The binder covers a strip of the target built mainly from helices. Down its middle run greasy side chains, and along its edges lie polar and mostly positively charged ones. The target is a PRD domain-containing protein from Thermoactinomycetaceae, and the binder is a 74-residue minibinder. All structures here are computed, not measured, and so are the outcomes: each reflects how favorably a structure prediction model rates that variant's interface.

Target sequence: MLPEEVKKRLDLLLDSRQIQPDIYDKVRKNLNRLIREGSIHPDSDSIGPFTSHLAIAVERIKNGKAITETNKQVEELVTDNPDLYRQSDRLLQRCLGQTEHSATKAEIGFITLYMTLVRKNRM

Starting binder sequence: NKILKMMLKDLKYFRKLVKEDPKFLSEFIAIGMQKDLDEFLEVRKERGEELTEEDKELIKEIKEIIKELRKANN

The predicted pose of the binder on its target:
Amino acid sequence: MLPEEVKKRLDLLLDSRQIQPDIYDKVRKNLNRLIREGSIHPDSDSIGPFTSHLAIAVERIKNGKAITETNKQVEELVTDNPDLYRQSDRLLQRCLGQTEHSATKAEIGFITLYMTLVRKNRM
Amino acid sequence: NKILKMMLKDLKYFRKLVKEDPKFLSEFIAIGMQKDLDEFLEVRKERGEELTEEDKELIKEIKEIIKELRKANN
């Protein structure tokens, strides 16, 4: 079952035509998978912002508008969390499906930051 | 606009996280939020959707918090 905050965020983005139905479905499925695996916590205060960013990012990347700008904070985050970066890369790949545009290091880095927030066991 | 209210809510949450965790990557999250706002505004412009006065006030408040977050790691 989809957490209510995740559903609310995806419904709002879809109803506002900020994302397409295929992106809605892929984000929904992959967030449910991560919850079932225990990789993210549905009760995290960051689950809403994560959902919104992920959906907007997937739409942006699919349209060839991936963020390319990084900074030293991103580079350190990636260096310090290589497994989480790989998980974030795979999450984006799964949400994008077959497309000619791929995620940049910057986009994966943003997902990695959100993943550090949503993986907490009790918060 | 509900999406702008959502973004404002998220930015207020991140501002709280900065106070609770000095190592929180506030500049990076602010860059991401700015890009998400830019995408939202571009989509509305492409669809010919005008901003209300309430929308303009929400955007102003959003930009102020983004600016705060970019400075918090200095």

The target's greasy strip includes L12, L13, V74, F110, L113, Y114 and L117, and its positive charges include R9, R17, R60 and K65. In the starting model, binder helix 1 lays I3 and M6 over L12, pairs D10 with R9, and sets Y13 against D45, S46 and P49. Binder helix 2 places F28, I29 and I31 along F110 and L113, while D36 and E39 face R60 and K65. The loop between the helices rests L25 on L113. This design is the first incumbent, and each candidate changes two residues of the current incumbent.

## Candidate 1: Y13→D/F28→E

Binder Y13, on helix 1, lies against target D45, S46 and P49 and hydrogen-bonds to S46. F28, at the start of helix 2, sits on V74, G109 and F110, and its backbone hydrogen-bonds to Q73. The pair is computed to be strongly unfavorable, and the incumbent stays. D13 has no steady contact, and E28 shifts to N71, Q73 and V74. A likely reason is that a negative charge replaces an aromatic ring on a greasy patch.

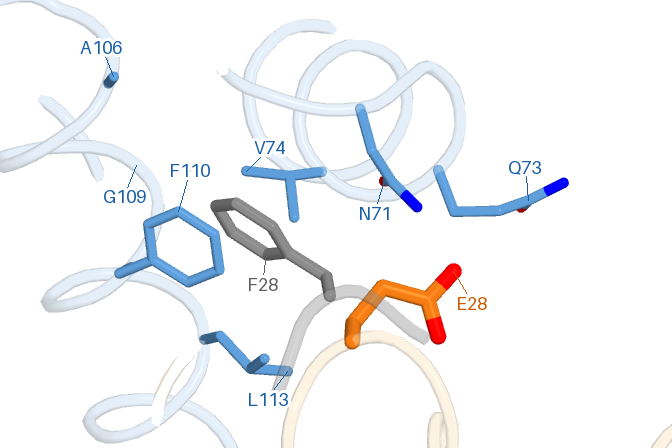
F28→E near target residues V74, G109 and F110, with the old side chain in gray, the new one in orange and the target in blue. Throughout, dashed lines are the polar contacts of just the one model drawn; the text counts only contacts that most of the models share.

## Candidate 2: Y13→K/D36→E

Y13 has the contacts just described. D36, on helix 2, hydrogen-bonds to H53, lies on I56 and forms a salt bridge with R60. Together the mutations are computed to be unfavorable, so the incumbent is kept. K13 touches P49 and hydrogen-bonds to the backbone of D45, but it loses S46. E36 keeps H53 and I56, while neighboring E39 takes over the salt bridge with R60. Perhaps lysine's charged, flexible chain covers this corner less well than tyrosine.

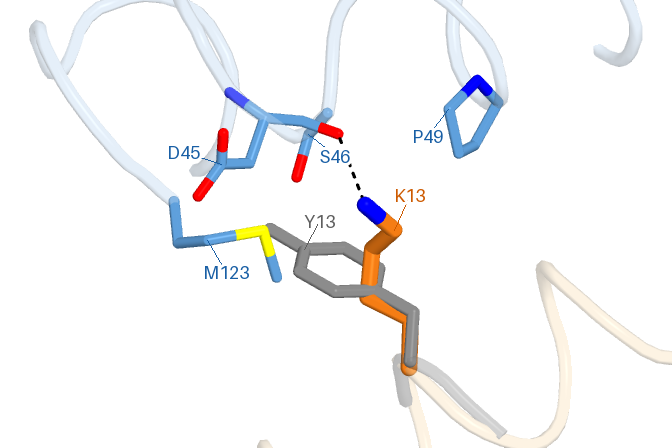
Y13→K beside target residues D45, S46 and P49.

## Candidate 3: Y13→W/F28→R

The same tyrosine, over D45, S46 and P49, changes along with the phenylalanine on V74, G109 and F110. This candidate is computed to be unfavorable and is not carried forward. W13 keeps D45 and the hydrogen bond to S46 but trades P49 for M123. R28 reaches the backbone of E69 and lies along V74, F110 and L113. Its positive charge is probably a poor match for so greasy a surface.

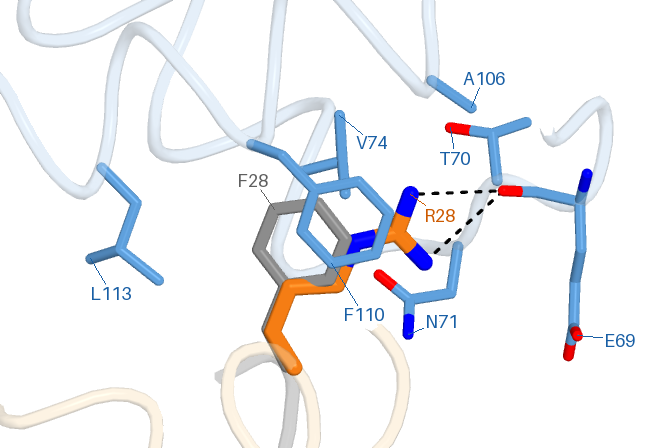
F28→R among target residues E69, V74, F110 and L113.

## Candidate 4: D10→I/V43→K

D10, on helix 1, forms a salt bridge with R9 and touches P49. V43, far along helix 2, rests on Q18. The combination is computed to be strongly unfavorable; the incumbent remains. I10 still meets P49 but can no longer pair with R9. K43 gains a salt bridge with E59 and a hydrogen bond to the backbone of Q18, so new polar contacts do not rescue the candidate. The lost charge pairing at R9 may be the cost.

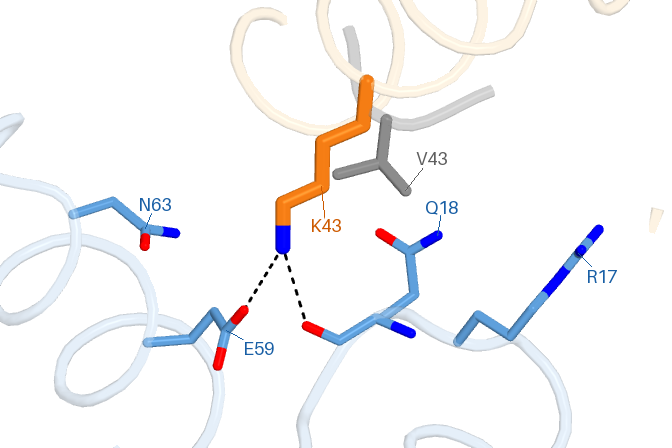
V43→K near target residues Q18 and E59.

## Candidate 5: I3→L/I29→V

I3, near the start of helix 1, nestles among L12, L13, S16 and Q18. I29, on helix 2, meets L113 and Y114. Computed as a pair, these mutations are neutral, and the incumbent is unchanged. L3 keeps L12 and Q18, and V29 keeps L113. Both replacements are greasy and close in size to isoleucine, which probably explains the small effect.

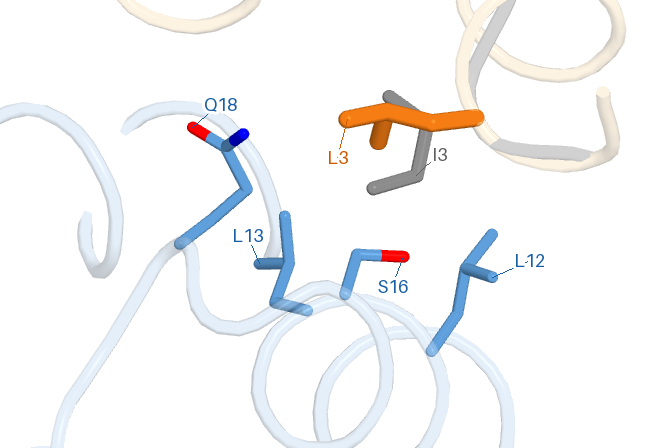
I3→L against target residues L12, L13 and Q18.

## Candidate 6: I31→V/N73→M

I31, on helix 2, lies on F110, and N73, near the binder's end, hydrogen-bonds to Q73 of the target. The result is again computed to be neutral, with no change of incumbent. V31 still covers F110, while M73 finds no steady partner. Valine is only slightly smaller than isoleucine, and the hydrogen bond from N73 seems to carry little weight in the model.

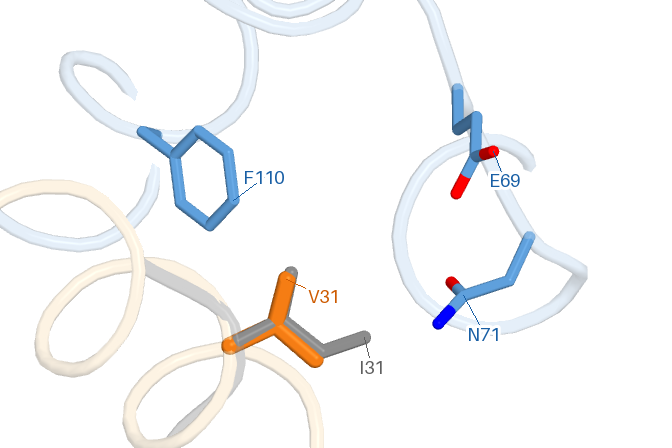
I31→V facing target residue F110.

## Candidate 7: I29→A/D36→G

Here I29, on L113 and Y114, changes together with D36, which contacts H53, I56 and R60. The candidate is computed to be unfavorable, and the incumbent holds. A29 only grazes L113, and G36 touches nothing steadily, although E39 picks up R60. The likeliest reason is size: alanine is too small to cover the surface that isoleucine fills.

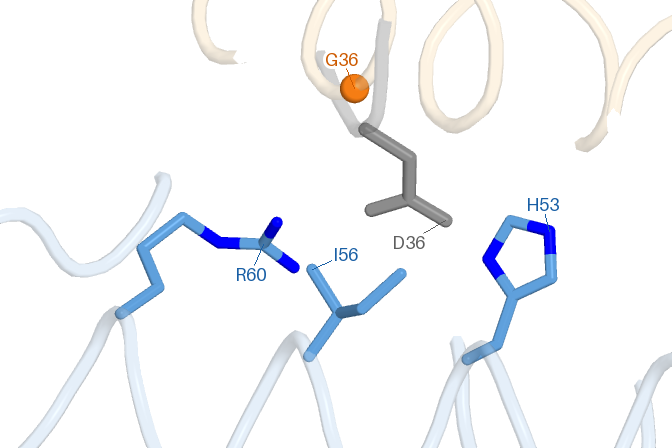
D36→G near target residues H53, I56 and R60.

## Candidate 8: D10→Y/F28→M

D10 pairs with R9 and touches P49; F28 covers V74, G109 and F110. Replacing both is computed to be strongly unfavorable, so neither mutation is kept. Y10 gains G48 and S52, yet loses R9. M28 keeps all of the phenylalanine's contacts and adds L77 and L113. The contacts at position 28 therefore do not explain the drop; the missing salt bridge with R9 might.

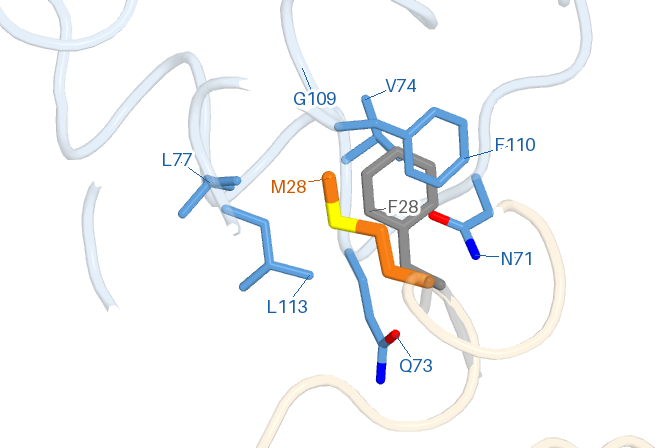
F28→M over target residues V74, L77, G109, F110 and L113.

## Candidate 9: I3→L/D36→P

I3 sits among L12, L13, S16 and Q18, and D36 contacts H53, I56 and R60. The two mutations together are computed to be neutral, and the incumbent stays in place. L3 retains only Q18, and P36 has no steady contact at all. Proline also tends to disturb helices, so neither the contacts nor general chemistry accounts for this mild result.

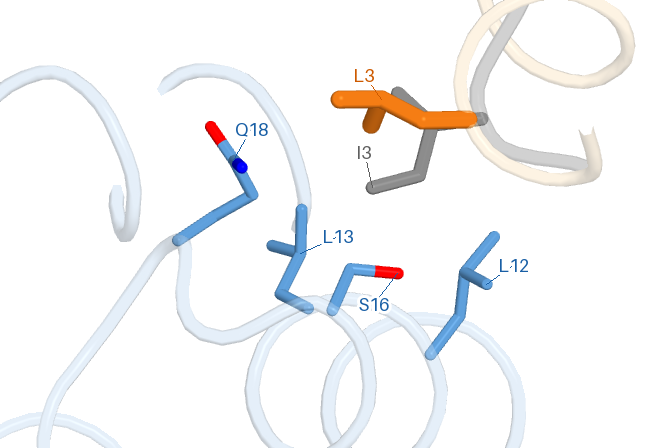
I3→L beside target residues L12, L13, S16 and Q18.

## Candidate 10: Y13→I/D36→K

Y13 spans D45, S46 and P49, while D36 binds H53 and R60 and lies on I56. This pair is computed to be unfavorable and is dropped. I13 keeps P49 alone. K36 rests on H53 and I56 without a hydrogen bond or salt bridge, though E39 again pairs with R60. A plausible factor is that lysine brings a positive charge to a place that already has one in R60.

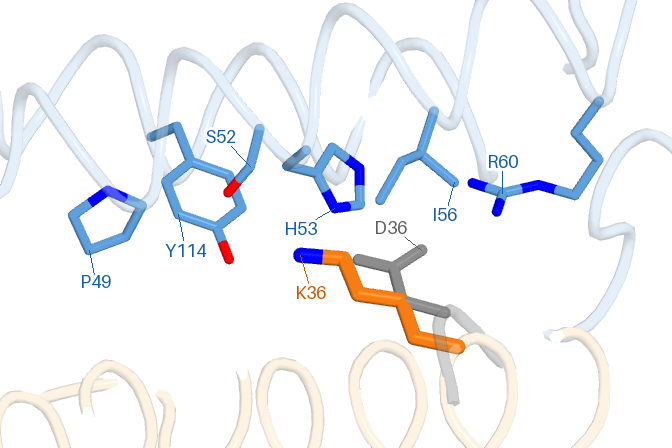
D36→K near target residues H53, I56 and R60.

## Candidate 11: M7→E/R47→K

M7, on helix 1, makes only slight contact with I56. R47, late in helix 2, lies along R17 despite their like charges. The candidate is computed to be strongly unfavorable, and the incumbent stands. The model does not settle on a trustworthy placement for this variant, so there are no new contacts to read and no reason to offer.

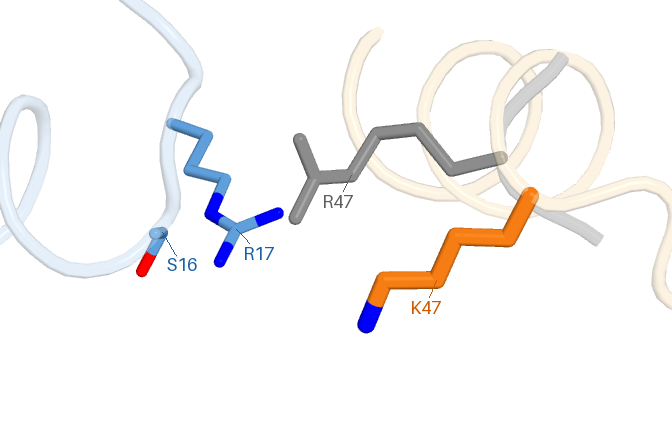
R47→K laid onto the earlier design's pose, near target residues S16 and R17.

## Candidate 12: L25→P/D36→N

L25, in the loop before helix 2, touches Q73, L77 and L113. D36 has its usual partners: H53, I56 and R60. This combination is computed to be favorable, and it becomes the new incumbent. P25 keeps Q73 and L113. N36 keeps I56 and exchanges the salt bridge with R60 for a hydrogen bond. Nearby, the backbone of E27 now hydrogen-bonds to Q73, and F28 also reaches N71. Proline's stiffness may suit the loop, but nothing here separates its effect from that of N36.

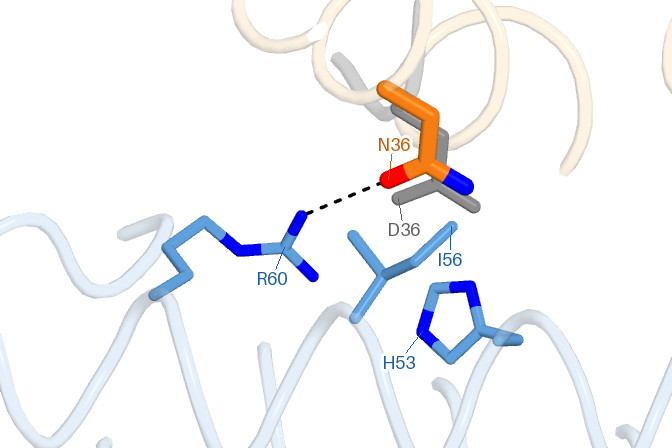
D36→N facing target residues H53, I56 and R60.

## Candidate 13: M6→Y/D10→N

In the new incumbent, M6 on helix 1 covers R9, L12 and S52, and D10 still pairs with R9 and touches P49. The change is computed to be unfavorable, leaving the incumbent as it was. Y6 loses S52. N10 keeps P49 and holds R9 by a hydrogen bond instead of a salt bridge. Tyrosine's bulk may fit less well where the slimmer methionine lay.

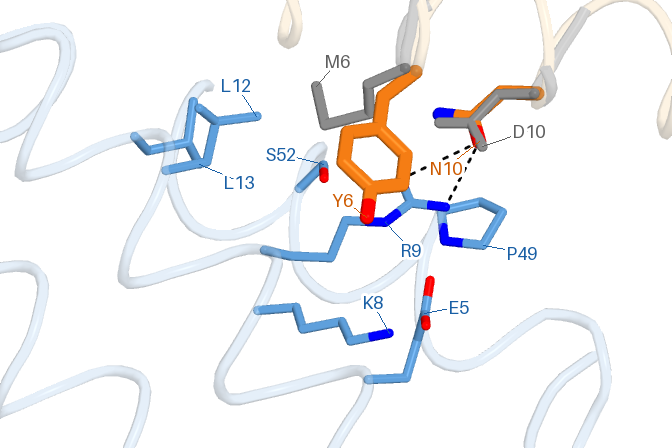
M6→Y and D10→N near target residues R9, L12, P49 and S52.

## Candidate 14: Y13→L/F28→H

Y13 keeps its place on D45, S46 and P49, and F28 now covers N71, V74, G109 and F110. Mutating both is computed to be unfavorable, so the incumbent persists. L13 only skims its old neighbors. H28 retains V74 and F110 and adds a hydrogen bond to the backbone of A106, but it gives up N71 and G109. Its more polar ring is probably less at home on this greasy patch.

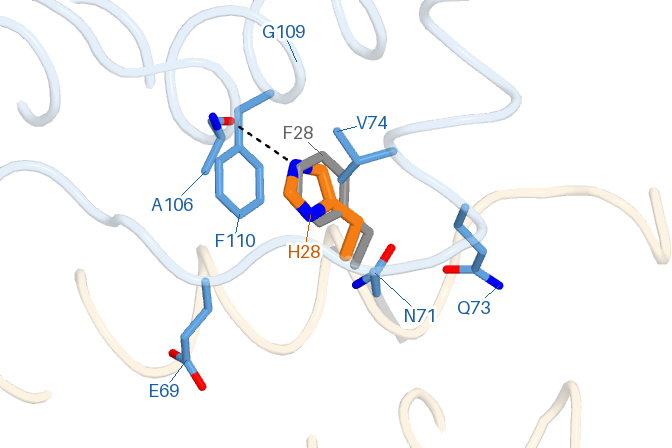
F28→H near target residues V74, A106, G109 and F110.

## Candidate 15: K35→H/E39→Q

K35, on helix 2, lies on I67, and E39, one turn further along, rests against R60. The pair is computed to be favorable and is carried forward as the incumbent. H35 still covers I67. Q39 stays on R60 while hydrogen-bonding to it and to the backbone of I56, and N36 now hydrogen-bonds to H53. The added hydrogen bonds are a reasonable explanation, though the two mutations are not tested apart.

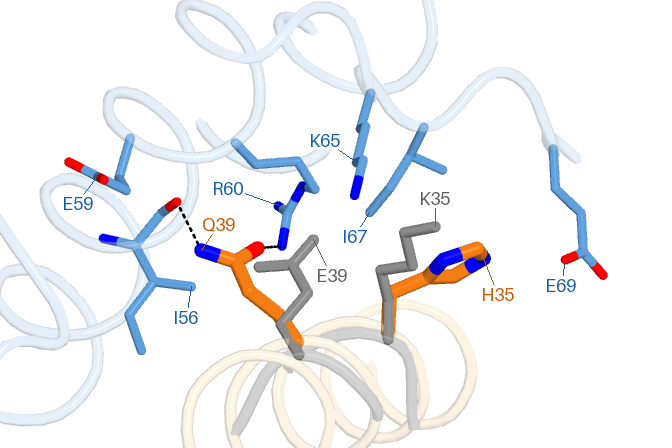
K35→H and E39→Q near target residues I56, R60 and I67.

## Candidate 16: K2→D/D10→S

K2, at the start of helix 1, covers L12, and D10 holds R9 and P49. The outcome is computed to be neutral, and the incumbent does not change. D2 hardly reaches L12. S10 keeps P49 and hydrogen-bonds to R9, while neighboring K9 forms a salt bridge with E5. Keeping a polar link to R9 may be what makes the loss of charge tolerable.

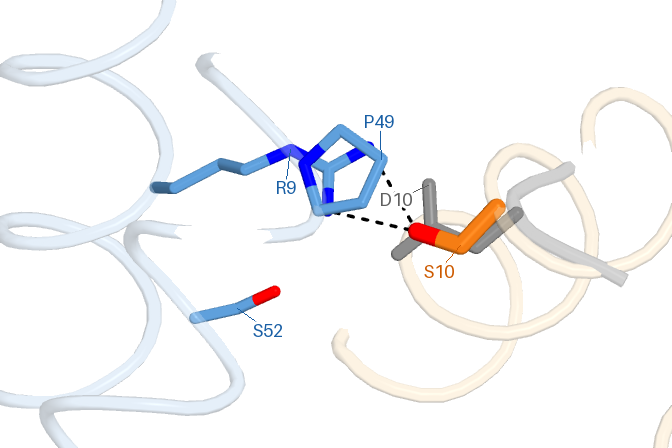
D10→S beside target residues R9 and P49.

## Candidate 17: Y13→M/P25→D

Y13 contacts D45, S46 and P49, and P25 lies on Q73 and L113. Together the mutations are computed to be neutral, so the incumbent is retained. M13 loses S46 but still covers D45 and P49. D25 keeps both old contacts and hydrogen-bonds to N71 and the backbone of V74, while the backbone hydrogen bonds from E27 and F28 to Q73 disappear. These gains and losses may roughly cancel.

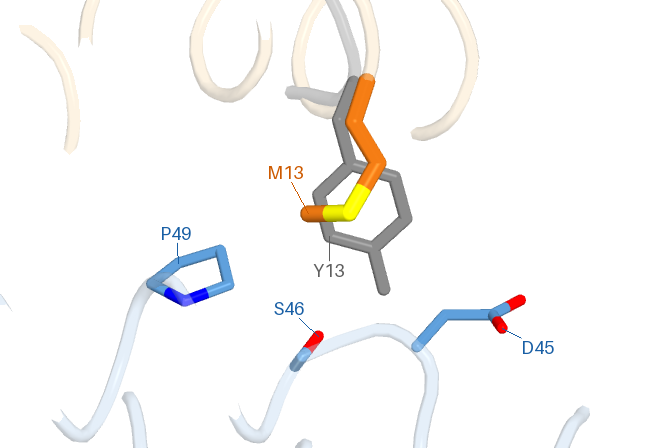
Y13→M over target residues D45, S46 and P49.

## The final design

The best design carries L25→P, K35→H, D36→N and E39→Q. Against the starting binder, it is computed to be strongly favorable.

Final binder sequence: NKILKMMLKDLKYFRKLVKEDPKFPSEFIAIGMQHNLDQFLEVRKERGEELTEEDKELIKEIKEIIKELRKANN

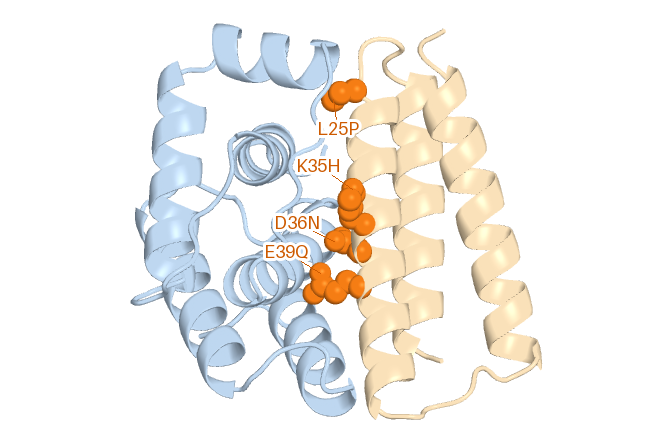
The whole final complex, with the target in pale blue, the binder in pale orange and the side chains that differ from the start as orange spheres.

## What this target wants from a binder

The predictions favor a greasy core with polar, well-matched edges. At the core, F28 sits on V74, G109 and F110. Every replacement tried there came in an unfavorable pair, including methionine, which kept the contacts, so phenylalanine is the safest choice. Beside it, positions 29 and 31 need branched, greasy side chains against L113 and F110. Valine appears acceptable at both, while alanine at 29 looks too small.

On helix 1, position 13 favors tyrosine over D45, S46 and P49. Methionine was the only replacement in a neutral pair, and the only one still lying against both D45 and P49. Position 10 should keep a polar link to R9: both candidates that lost it were strongly unfavorable. Serine appears tolerable, but asparagine came in an unfavorable pair with M6→Y, so a link alone may not be enough. Position 3 accepts leucine in place of isoleucine.

Along helix 2, the edge facing H53, I56 and R60 favors neutral, hydrogen-bonding side chains, as with N36 and Q39, and lysine at 36 is best avoided. This lesson is tentative, because both gains came from paired mutations and proline at 36 was neutral without any contacts. Proline at 25 belongs to one of those pairs, so its own share is unknown.

More broadly, the predictions advise against putting charge on the greasy core, shrinking side chains that fill it, or counting on new polar contacts to repay the loss of an established one.